Changing a Nanobody Against an S23 Ribosomal Protein

The target was the S23 ribosomal protein from Desulfofervidus auxilii.

Target sequence: MAWRHLKNLKGKRNCFSINVPTFQRVNVHKEGKEEMEKGKYGQIKHFTDIEAWKLGREIRKSIYTLVKTLPNEEKYNLNSQMRRAAISTTANIAEGYGRYHYQENIQFCRQSRGSMYEMQDHLITCLDEGYITKEDYDRMYSLTKNAIRAINGYIKLLQRQQQAERERETENRK

Starting nanobody sequence: QVQLQESGGGLVQPGGSLRLSCAASGTTIKNSSMGWYRQAPGKERELVASINSEGGTRYAESVEGRFTISRDNVKNTLYLQMNSLKPEDTAMYYCRDKETDSWGQGTQVTVSS

Here is the predicted structure of the unmutated complex.
């Protein structure tokens, strides 16, 4: 089996906006914090609005299709591990969103990021074993790279919000 | 013992067609994940077409639209129909059953004027 240099990523997949029902945020914060979400990221009314979650959903859909190319002997090994990692990318973002403390949310986001890296390792294994084409590998790698970038941005946002809340709490004690 | 035997290779002019066959014995390929691979001189072996257990197919970008993988469950044979052949398709072609990690001996395809 052989590695090939990535030469041409067809940059556009058929990405589409997912129209989900509007949900009231599971609010572990008072109503005032909801207004802070309206600026650059104040369009977040549910975890399905989070870019990292949207990209994780694309990863999950793609992995459920891609694993059909694996031999049956991988059903309870590589296939299963890839599906679990894909589910974890979105599930951890959703669970963190439902947590009261910023620190807990950030921790779950880091777990989601870990699952994105685990997926990259599994994709390398698929390529090494000759299970998938180079083109499928390149497409999935690009998707995981974009998702990692998005979750890193979301973690930075949460860290800034955490710091601002700590500063307000210190000032109130005076 | 699983055995895979490729045939149908040969010399063909650019734009021509060939159909490769991979006859399987010692296993049933009906529900196997299988693939065609090729290796040109000085290059690494690459997966060019695969067919999964449900009949779904995937292709390398370099061959999509020109090559078609299929199987005949009655004859227990995997096929690769190769149309619009180009000099860069020149390679040894191998059949693989991914379930048993079994390989054929290969059949040479040479596209040259």
């Amino acid at each position: 089996m052989a590695w090939r240099h990535l030469k041409n990523l067809k940059g556009k997949r058929n990405c589409f906006s997912i129209n989900v029902p509007t949900f009231q945020r599971v609010n572990v914060h008072k109503e005032g914090k909801e207004e802070m979400e309206k600026g650059k990221y104040g369009q977040i009314k549910h975890f399905t609005d989070i870019e990292a979650w949207k990209l994780g959903r694309e990863i999950r859909k793609s992995i459920y299709t891609l694993v059909k190319t694996l031999p049956n002997e991988e059903k309870y090994n590589l296939n299963s591990q890839m599906r679990r990692a894909a589910i974890s990318t979105t599930a951890n973002i959703a669970e963190g969103y439902g947590r009261y403390h910023y620190q807990e949310n950030i921790q779950f986001c880091r777990q989601s990021r870990g699952s994105m890296y685990e997926m990259q390792d599994h994709l390398i294994t698929c390529l090494d074993e000759g299970y998938i084409t180079k083109e499928d590998y390149d497409r999935m790698y690009s998707l995981t790279k974009n998702a990692i970038r998005a979750i890193n941005g979301y973690i930075k946002l949460l860290q800034r919000q955490q710091q601002a809340e700590r500063e307000r709490e210190t000032e109130n004690r005076k | 013992q699983v055995q895979l035997q490729e045939s149908g290779g040969g010399l063909v002019q650019p734009g021509g067609s060939l159909r490769l066959s991979c006859a399987a014995s010692g296993t049933t390929i009906k529900n196997s994940s299988m693939g065609w691979y090729r290796q040109a001189p000085g290059k690494e072996r690459e997966l060019v077409a695969s067919i999964n257990s449900e009949g779904g197919t995937r292709y390398a970008e370099s061959v999509e639209g020109r090559f078609t993988i299929s199987r005949d469950n009655v004859k227990n044979t995997l096929y690769l129909q190769m149309n619009s052949l180009k000099p860069e398709d020149t390679a040894m072609y191998y059949c693989r059953d991914k379930e048993t990690d079994s390989w054929g001996q290969g059949t040479q395809v040479t596209v040259s004027s």

All structures and binding effects described here came from a prediction model, and none was measured in a laboratory.

1. Changing the binder's Ser33 to Phe, in CDR1, made computed binding go up. Serine had only grazed target residues Lys68 through Pro71, whereas the ring rested against the target's Leu70, Pro71 and Tyr131, probably covering a hydrophobic patch. The pose shifted, and binder Asn52 gained hydrogen bonds to the target backbone at Lys68 and Leu70, while binder Glu61 and Lys98 lost theirs to target Glu135 and Thr69, respectively. This mutant became the parent.

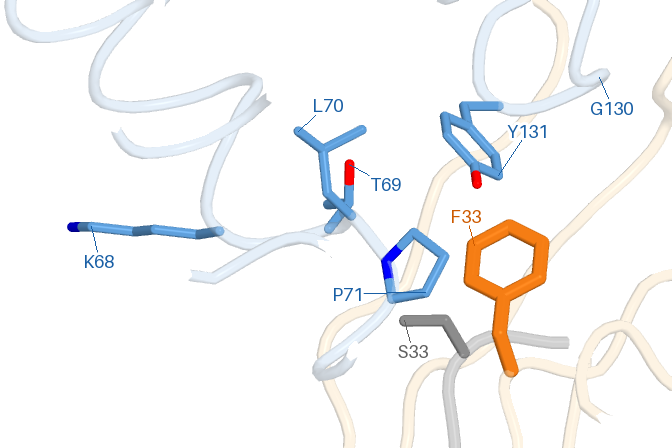
Ser33 to Phe, with the old side chain gray, the new one orange, and target residues including Leu70, Pro71 and Tyr131 blue. Dashes in these pictures mark polar contacts in a single prediction; some don't hold up in repeat predictions, and the text doesn't count them.

2. With Tyr59 to Val in CDR2 and Lys98 to Tyr in CDR3, the mutant scored far below the parent. Lys98 had formed salt bridges with the target's Glu73 and Glu129, which a neutral tyrosine cannot do. The binder adopted a different pose, with Tyr98 against target Tyr117, and position 59 lost its faint contact with target Thr133. The missing charge was the likelier cause, and neither change was kept.

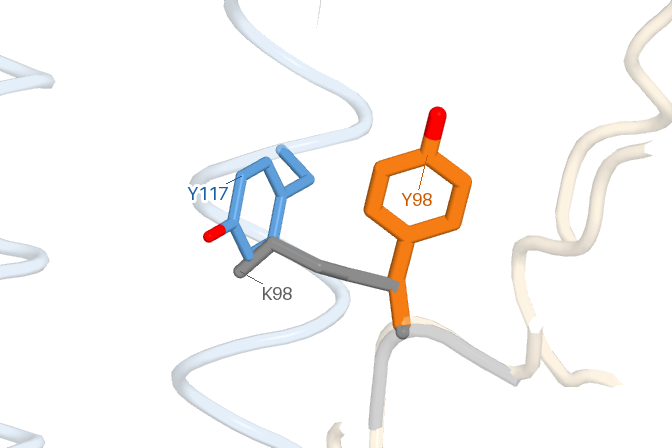
Lys98 to Tyr beside target Tyr117, with the parent laid onto the mutant's pose.

3. Phe33 to Tyr, together with Glu54 to Asp and Arg58 to Glu in CDR2, was predicted to be very harmful. The model could not place this mutant reliably, so only the parent's contacts offered clues. There, Arg58 had made a salt bridge with target Asp136 and a hydrogen bond with target Thr69. A glutamate might repel that aspartate, although its effect could not be separated from the added hydroxyl at 33 or the shorter side chain at 54.

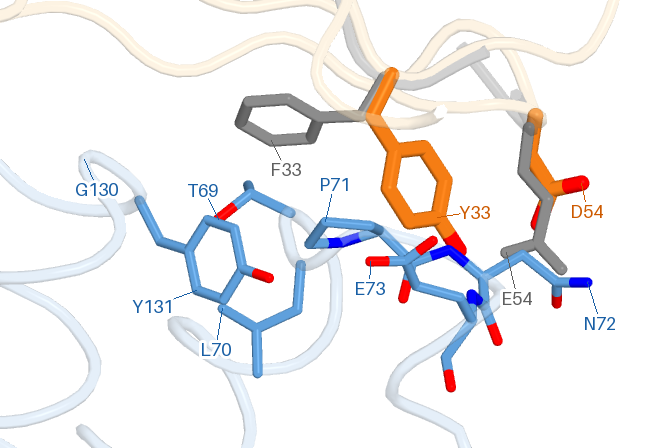
Phe33 to Tyr and Glu54 to Asp on the parent's pose, near target Leu70, Pro71, Asn72 and Tyr131.

4. Computed binding went down sharply with Phe33 to Val, Thr57 to Leu and Arg58 to Gly. No dependable pose emerged. Valine offers less surface than a ring, and glycine removed a side chain that had lain along the target's Leu66, Thr69 and Ile132, so both plausibly thinned the interface. Binder Thr57, in CDR2, had hardly reached the target.

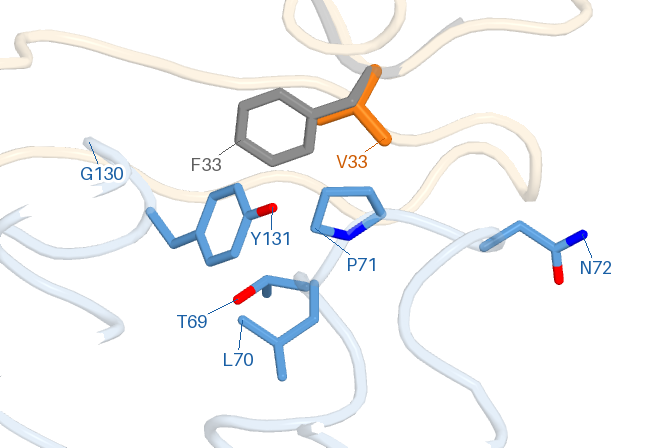
Phe33 to Val on the parent's pose, facing target Leu70, Pro71 and Tyr131.

5. A mutant combining Lys30 to Ser in CDR1 with Gly56 to Ala and Arg58 to Asn in CDR2 scored above the parent and replaced it. Asn58 stayed against target Thr69 and met target Asp136 with a hydrogen bond in place of the salt bridge, suggesting that a neutral polar group sufficed. Position 30 had no stable contact before or after, and position 56 still only skimmed the target's Lys68 and Thr69. These contacts did not explain the gain.

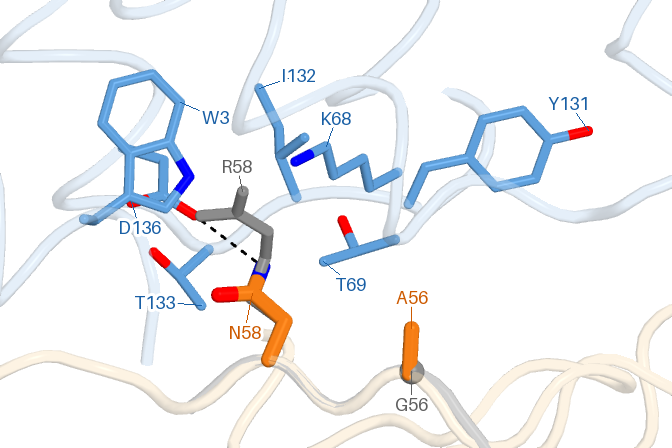
Arg58 to Asn and Gly56 to Ala near target Lys68, Thr69 and Asp136, with the parent laid onto the mutant's pose.

6. Phe33 to Trp, Asn52 to Ser and Tyr59 to Asp were together computed to be unfavorable. Tryptophan covered the same patch as phenylalanine and added a hydrogen bond to the backbone of target Thr69. In CDR2, however, Ser52 lacked asparagine's hydrogen bonds to the target backbone, and Asp59 no longer brushed target Thr133. Those losses may have outweighed anything the larger ring offered, and the parent stayed.

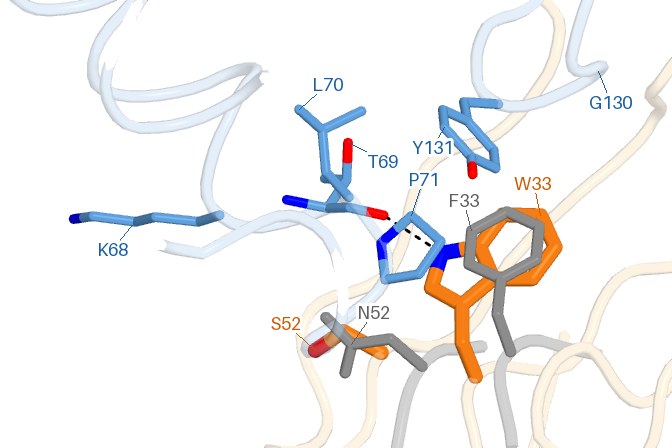
Phe33 to Trp and Asn52 to Ser, with target Lys68 through Pro71 and Tyr131.

7. Made alone, Lys98 to Tyr gave a mutant predicted to bind far more weakly. It had no reliable pose, whereas the parent's lysine had leaned on target Tyr131 and paired with target Glu73 and Glu129. This isolated one change from mutant 2 and supported the inference that an aromatic ring could not replace a flexible, positive side chain beside these acids.

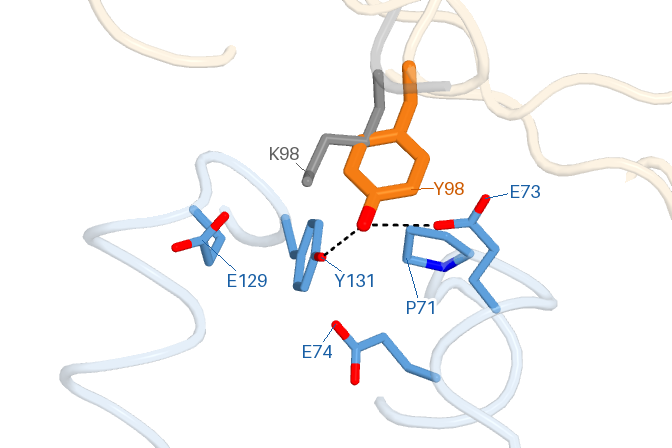
Lys98 to Tyr among target Glu73, Glu129 and Tyr131.

8. The CDR2 changes Asn52 to Asp, Glu54 to Asn and Tyr59 to Phe scored far below the parent. The binder's placement became uncertain. Of the original residues, only Asn52 had been firmly engaged, bonding to the backbone of target Lys68 and Leu70. Aspartate has a similar shape but cannot donate hydrogen bonds to backbone carbonyls, which made it the leading suspect, though an unproven one.

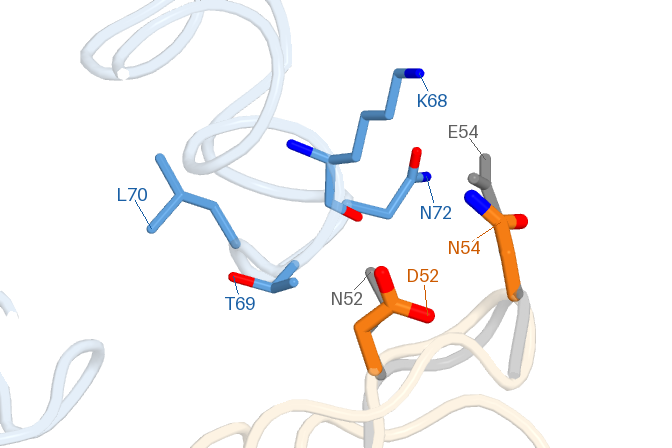
Asn52 to Asp and Glu54 to Asn on the parent's pose, beside target Lys68, Leu70 and Asn72.

9. Phe33 to Thr, by itself, was predicted to be very harmful. The model found no convincing arrangement for the complex. Threonine is short and partly polar, and it probably could not cover the target's Leu70, Pro71 and Tyr131 as the ring had. This agreed with the earlier predicted preference for phenylalanine over serine.

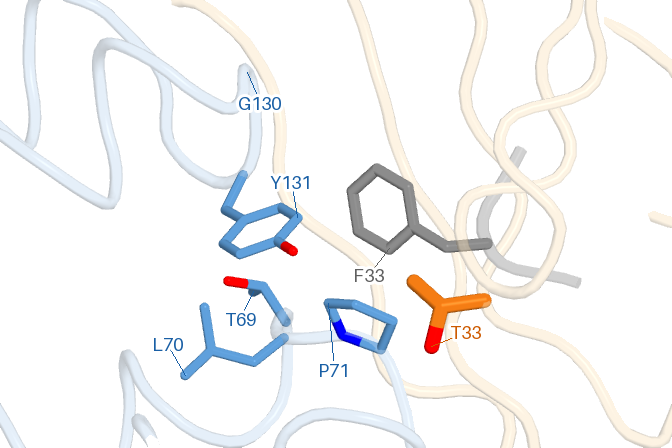
Phe33 to Thr opposite target Leu70, Pro71 and Tyr131.

10. When Phe33 to Tyr was paired with Tyr59 to Trp, computed binding went down. Tyr33 preserved the ring's packing, and Trp59 reached target Ala2. But the pose shifted, binder Asn58 lost its hydrogen bond to target Asp136, and binder Glu61 came close to the similarly charged target Glu135. Either bulkier residue might have nudged the binder into this poorer polar fit.

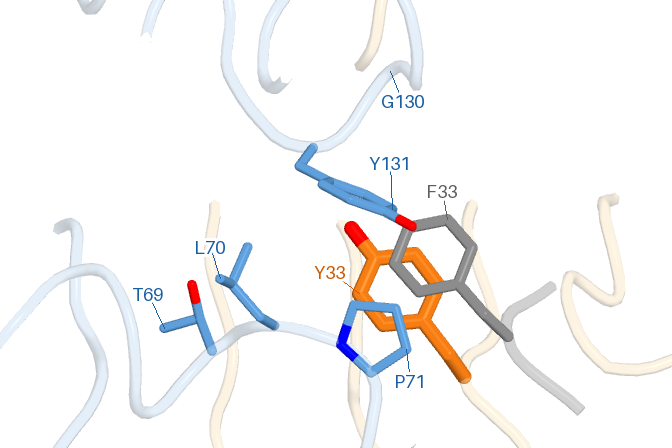
Phe33 to Tyr against target Leu70, Pro71 and Tyr131.

11. The combination of Phe33 to Thr, Ala56 to Asp and Asp101 to Lys was computed to be strongly unfavorable. It yielded no trustworthy pose. In the parent, Ala56 had only lightly met target Lys68 and Thr69, and Asp101 in CDR3 had made no lasting contact. Given mutant 9, losing the ring at 33 was probably enough, and the other changes did not make up for it.

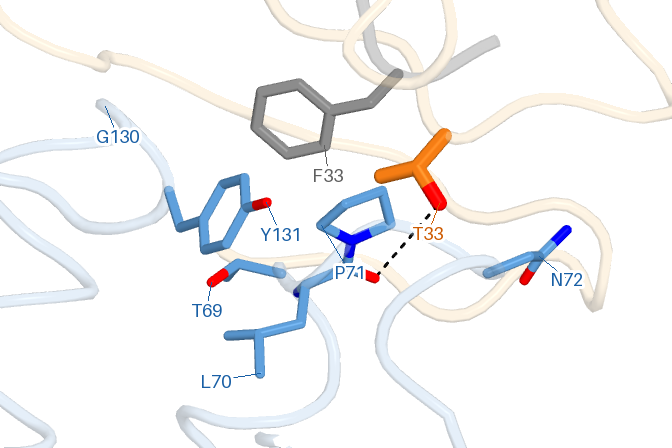
Phe33 to Thr, with target Thr69 through Asn72 and Tyr131.

12. Carrying Thr57 to Ser, Asn58 to Phe and Tyr59 to Phe, the next mutant was predicted to bind much more weakly. Its pose was unresolved. Binder residues 57 and 59 had been peripheral, but Asn58 had hydrogen-bonded to target Asp136. A phenyl ring cannot make that bond and would put a bulky, nonpolar group beside a charge, which may have contributed.

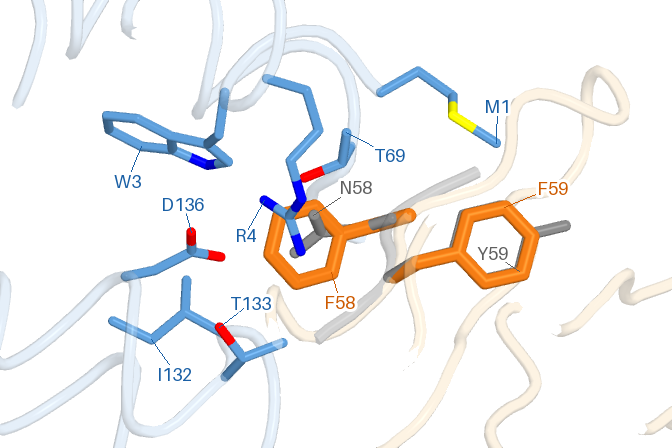
Asn58 to Phe and Tyr59 to Phe on the parent's pose, near target Thr69, Thr133 and Asp136.

13. Ser53 to Gln and Tyr59 to Val, both in CDR2, were together predicted to be helpful. Ser53 had scarcely reached target Asn72, but the longer glutamine lay against it and hydrogen-bonded to its backbone and to target Glu73. Val59 made only glancing contacts. Elsewhere, binder Ser62 gained hydrogen bonds to target Glu135, while binder Lys98 lost its salt bridge to target Glu73. Glutamine's reach was a plausible explanation, although neither change was tested alone. Both were carried into the new parent.

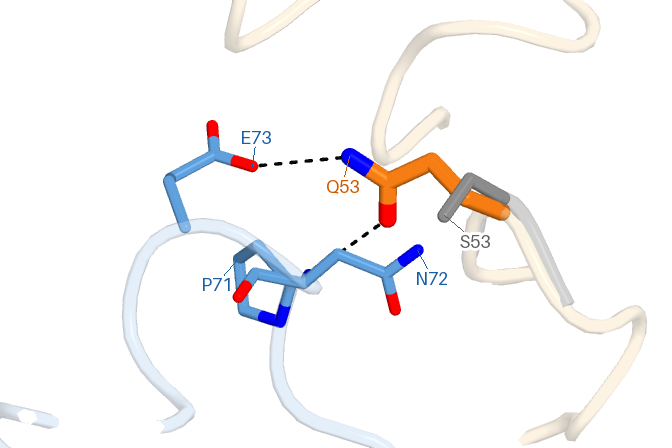
Ser53 to Gln beside target Pro71, Asn72 and Glu73.

14. The single change Asn52 to Ser scored below the parent. Asparagine had sat against target Thr69 and bonded to the backbone of target Lys68 and Leu70, whereas serine only grazed this stretch. Serine can donate a hydrogen bond too, but it was apparently too short here. The same loss may have accounted for some of the decline in mutant 6.

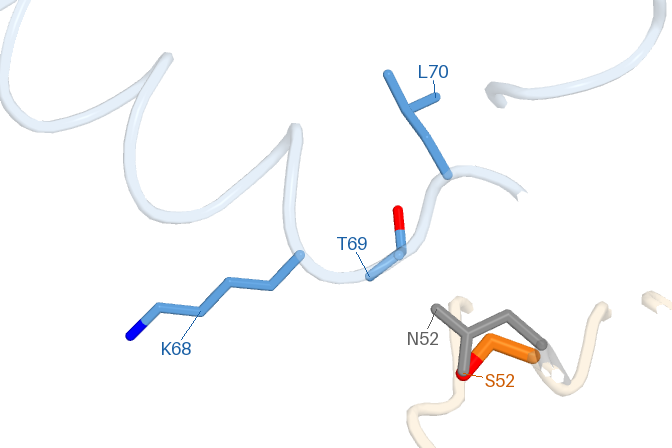
Asn52 to Ser alongside target Lys68, Thr69 and Leu70.

15. Ser50 to Ala, Gln53 to Asn and Asn58 to Asp, all in CDR2, sent computed binding far down. The model settled on no clear pose. Asp58 would set a negative charge next to target Asp136, as Glu58 would have in mutant 3, and Asn53 might fall short of target Asn72 and Glu73. Neither effect could be disentangled from the loss of the hydroxyl at 50.

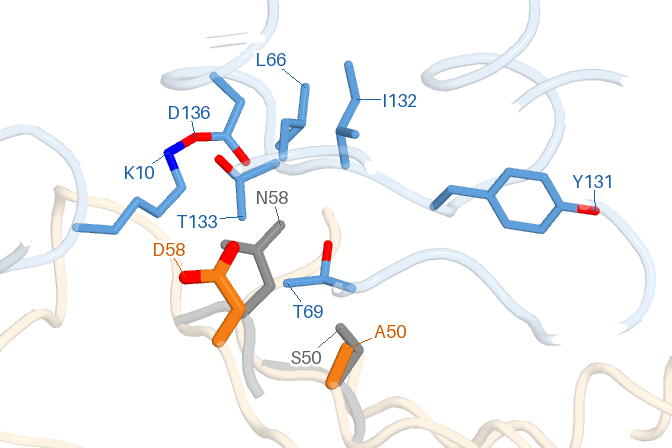
Asn58 to Asp and Ser50 to Ala on the parent's pose, near target Thr69, Tyr131 and Asp136.

16. On its own, Ser50 to Ile was computed to be highly unfavorable. Serine had made only marginal contact with target Tyr131. Isoleucine pressed against target Thr69, and binder Gln53 gained contact with target Pro71, but the binder's framework Tyr37 lost its packing against target Gly130. The branched side chain may have crowded the interface, though these modest differences did not fully explain so large a drop.

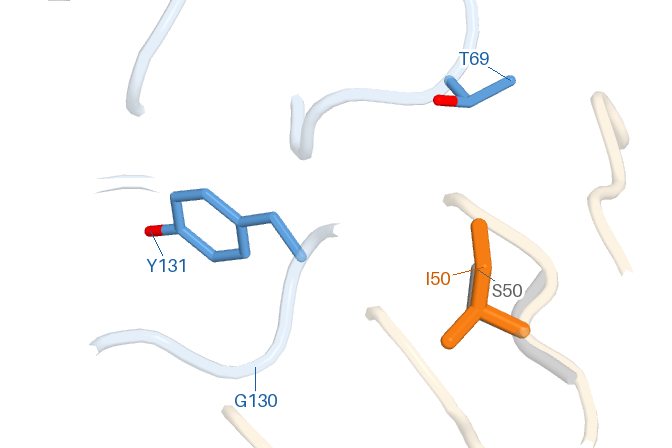
Ser50 to Ile among target Thr69, Gly130 and Tyr131.

The best design overall was mutant 13, which scored far above the starting nanobody and had a confidently predicted interface. It carried Lys30 to Ser, Ser33 to Phe, Ser53 to Gln, Gly56 to Ala, Arg58 to Asn and Tyr59 to Val.

Final sequence: QVQLQESGGGLVQPGGSLRLSCAASGTTISNSFMGWYRQAPGKERELVASINQEGATNVAESVEGRFTISRDNVKNTLYLQMNSLKPEDTAMYYCRDKETDSWGQGTQVTVSS

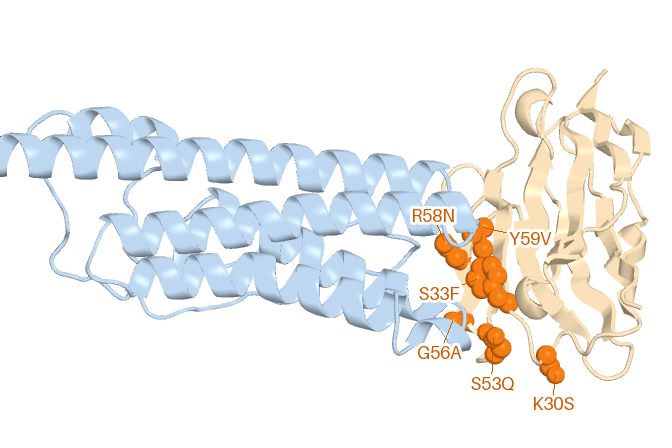
The whole final complex, with the target pale blue, the binder pale orange and the side chains that differ from the start as orange spheres.

The predictions favored phenylalanine at binder position 33, covering the target's Leu70, Pro71 and Tyr131. Around it they favored neutral amides in CDR2: Asn52 for the target backbone at Lys68 and Leu70, Gln53 for target Asn72 and Glu73, and Asn58 for target Asp136. In CDR3 they favored the positive Lys98 beside target Glu129. Single changes supported the choices at 33, 52 and 98, while those at 53 and 58 rested on combinations. The binder's Tyr37, Leu47, Ala60, Glu61, Ser62 and Arg96 also met the target between Glu129 and Glu135, but were never varied.

The predictions argued against serine or threonine at binder position 33, serine at 52, tyrosine at 98 and a bulky isoleucine at 50. Less certainly, because other changes came with them, they disfavored valine or larger rings at 33, aspartate at 52, and acids, glycine or phenylalanine at 58.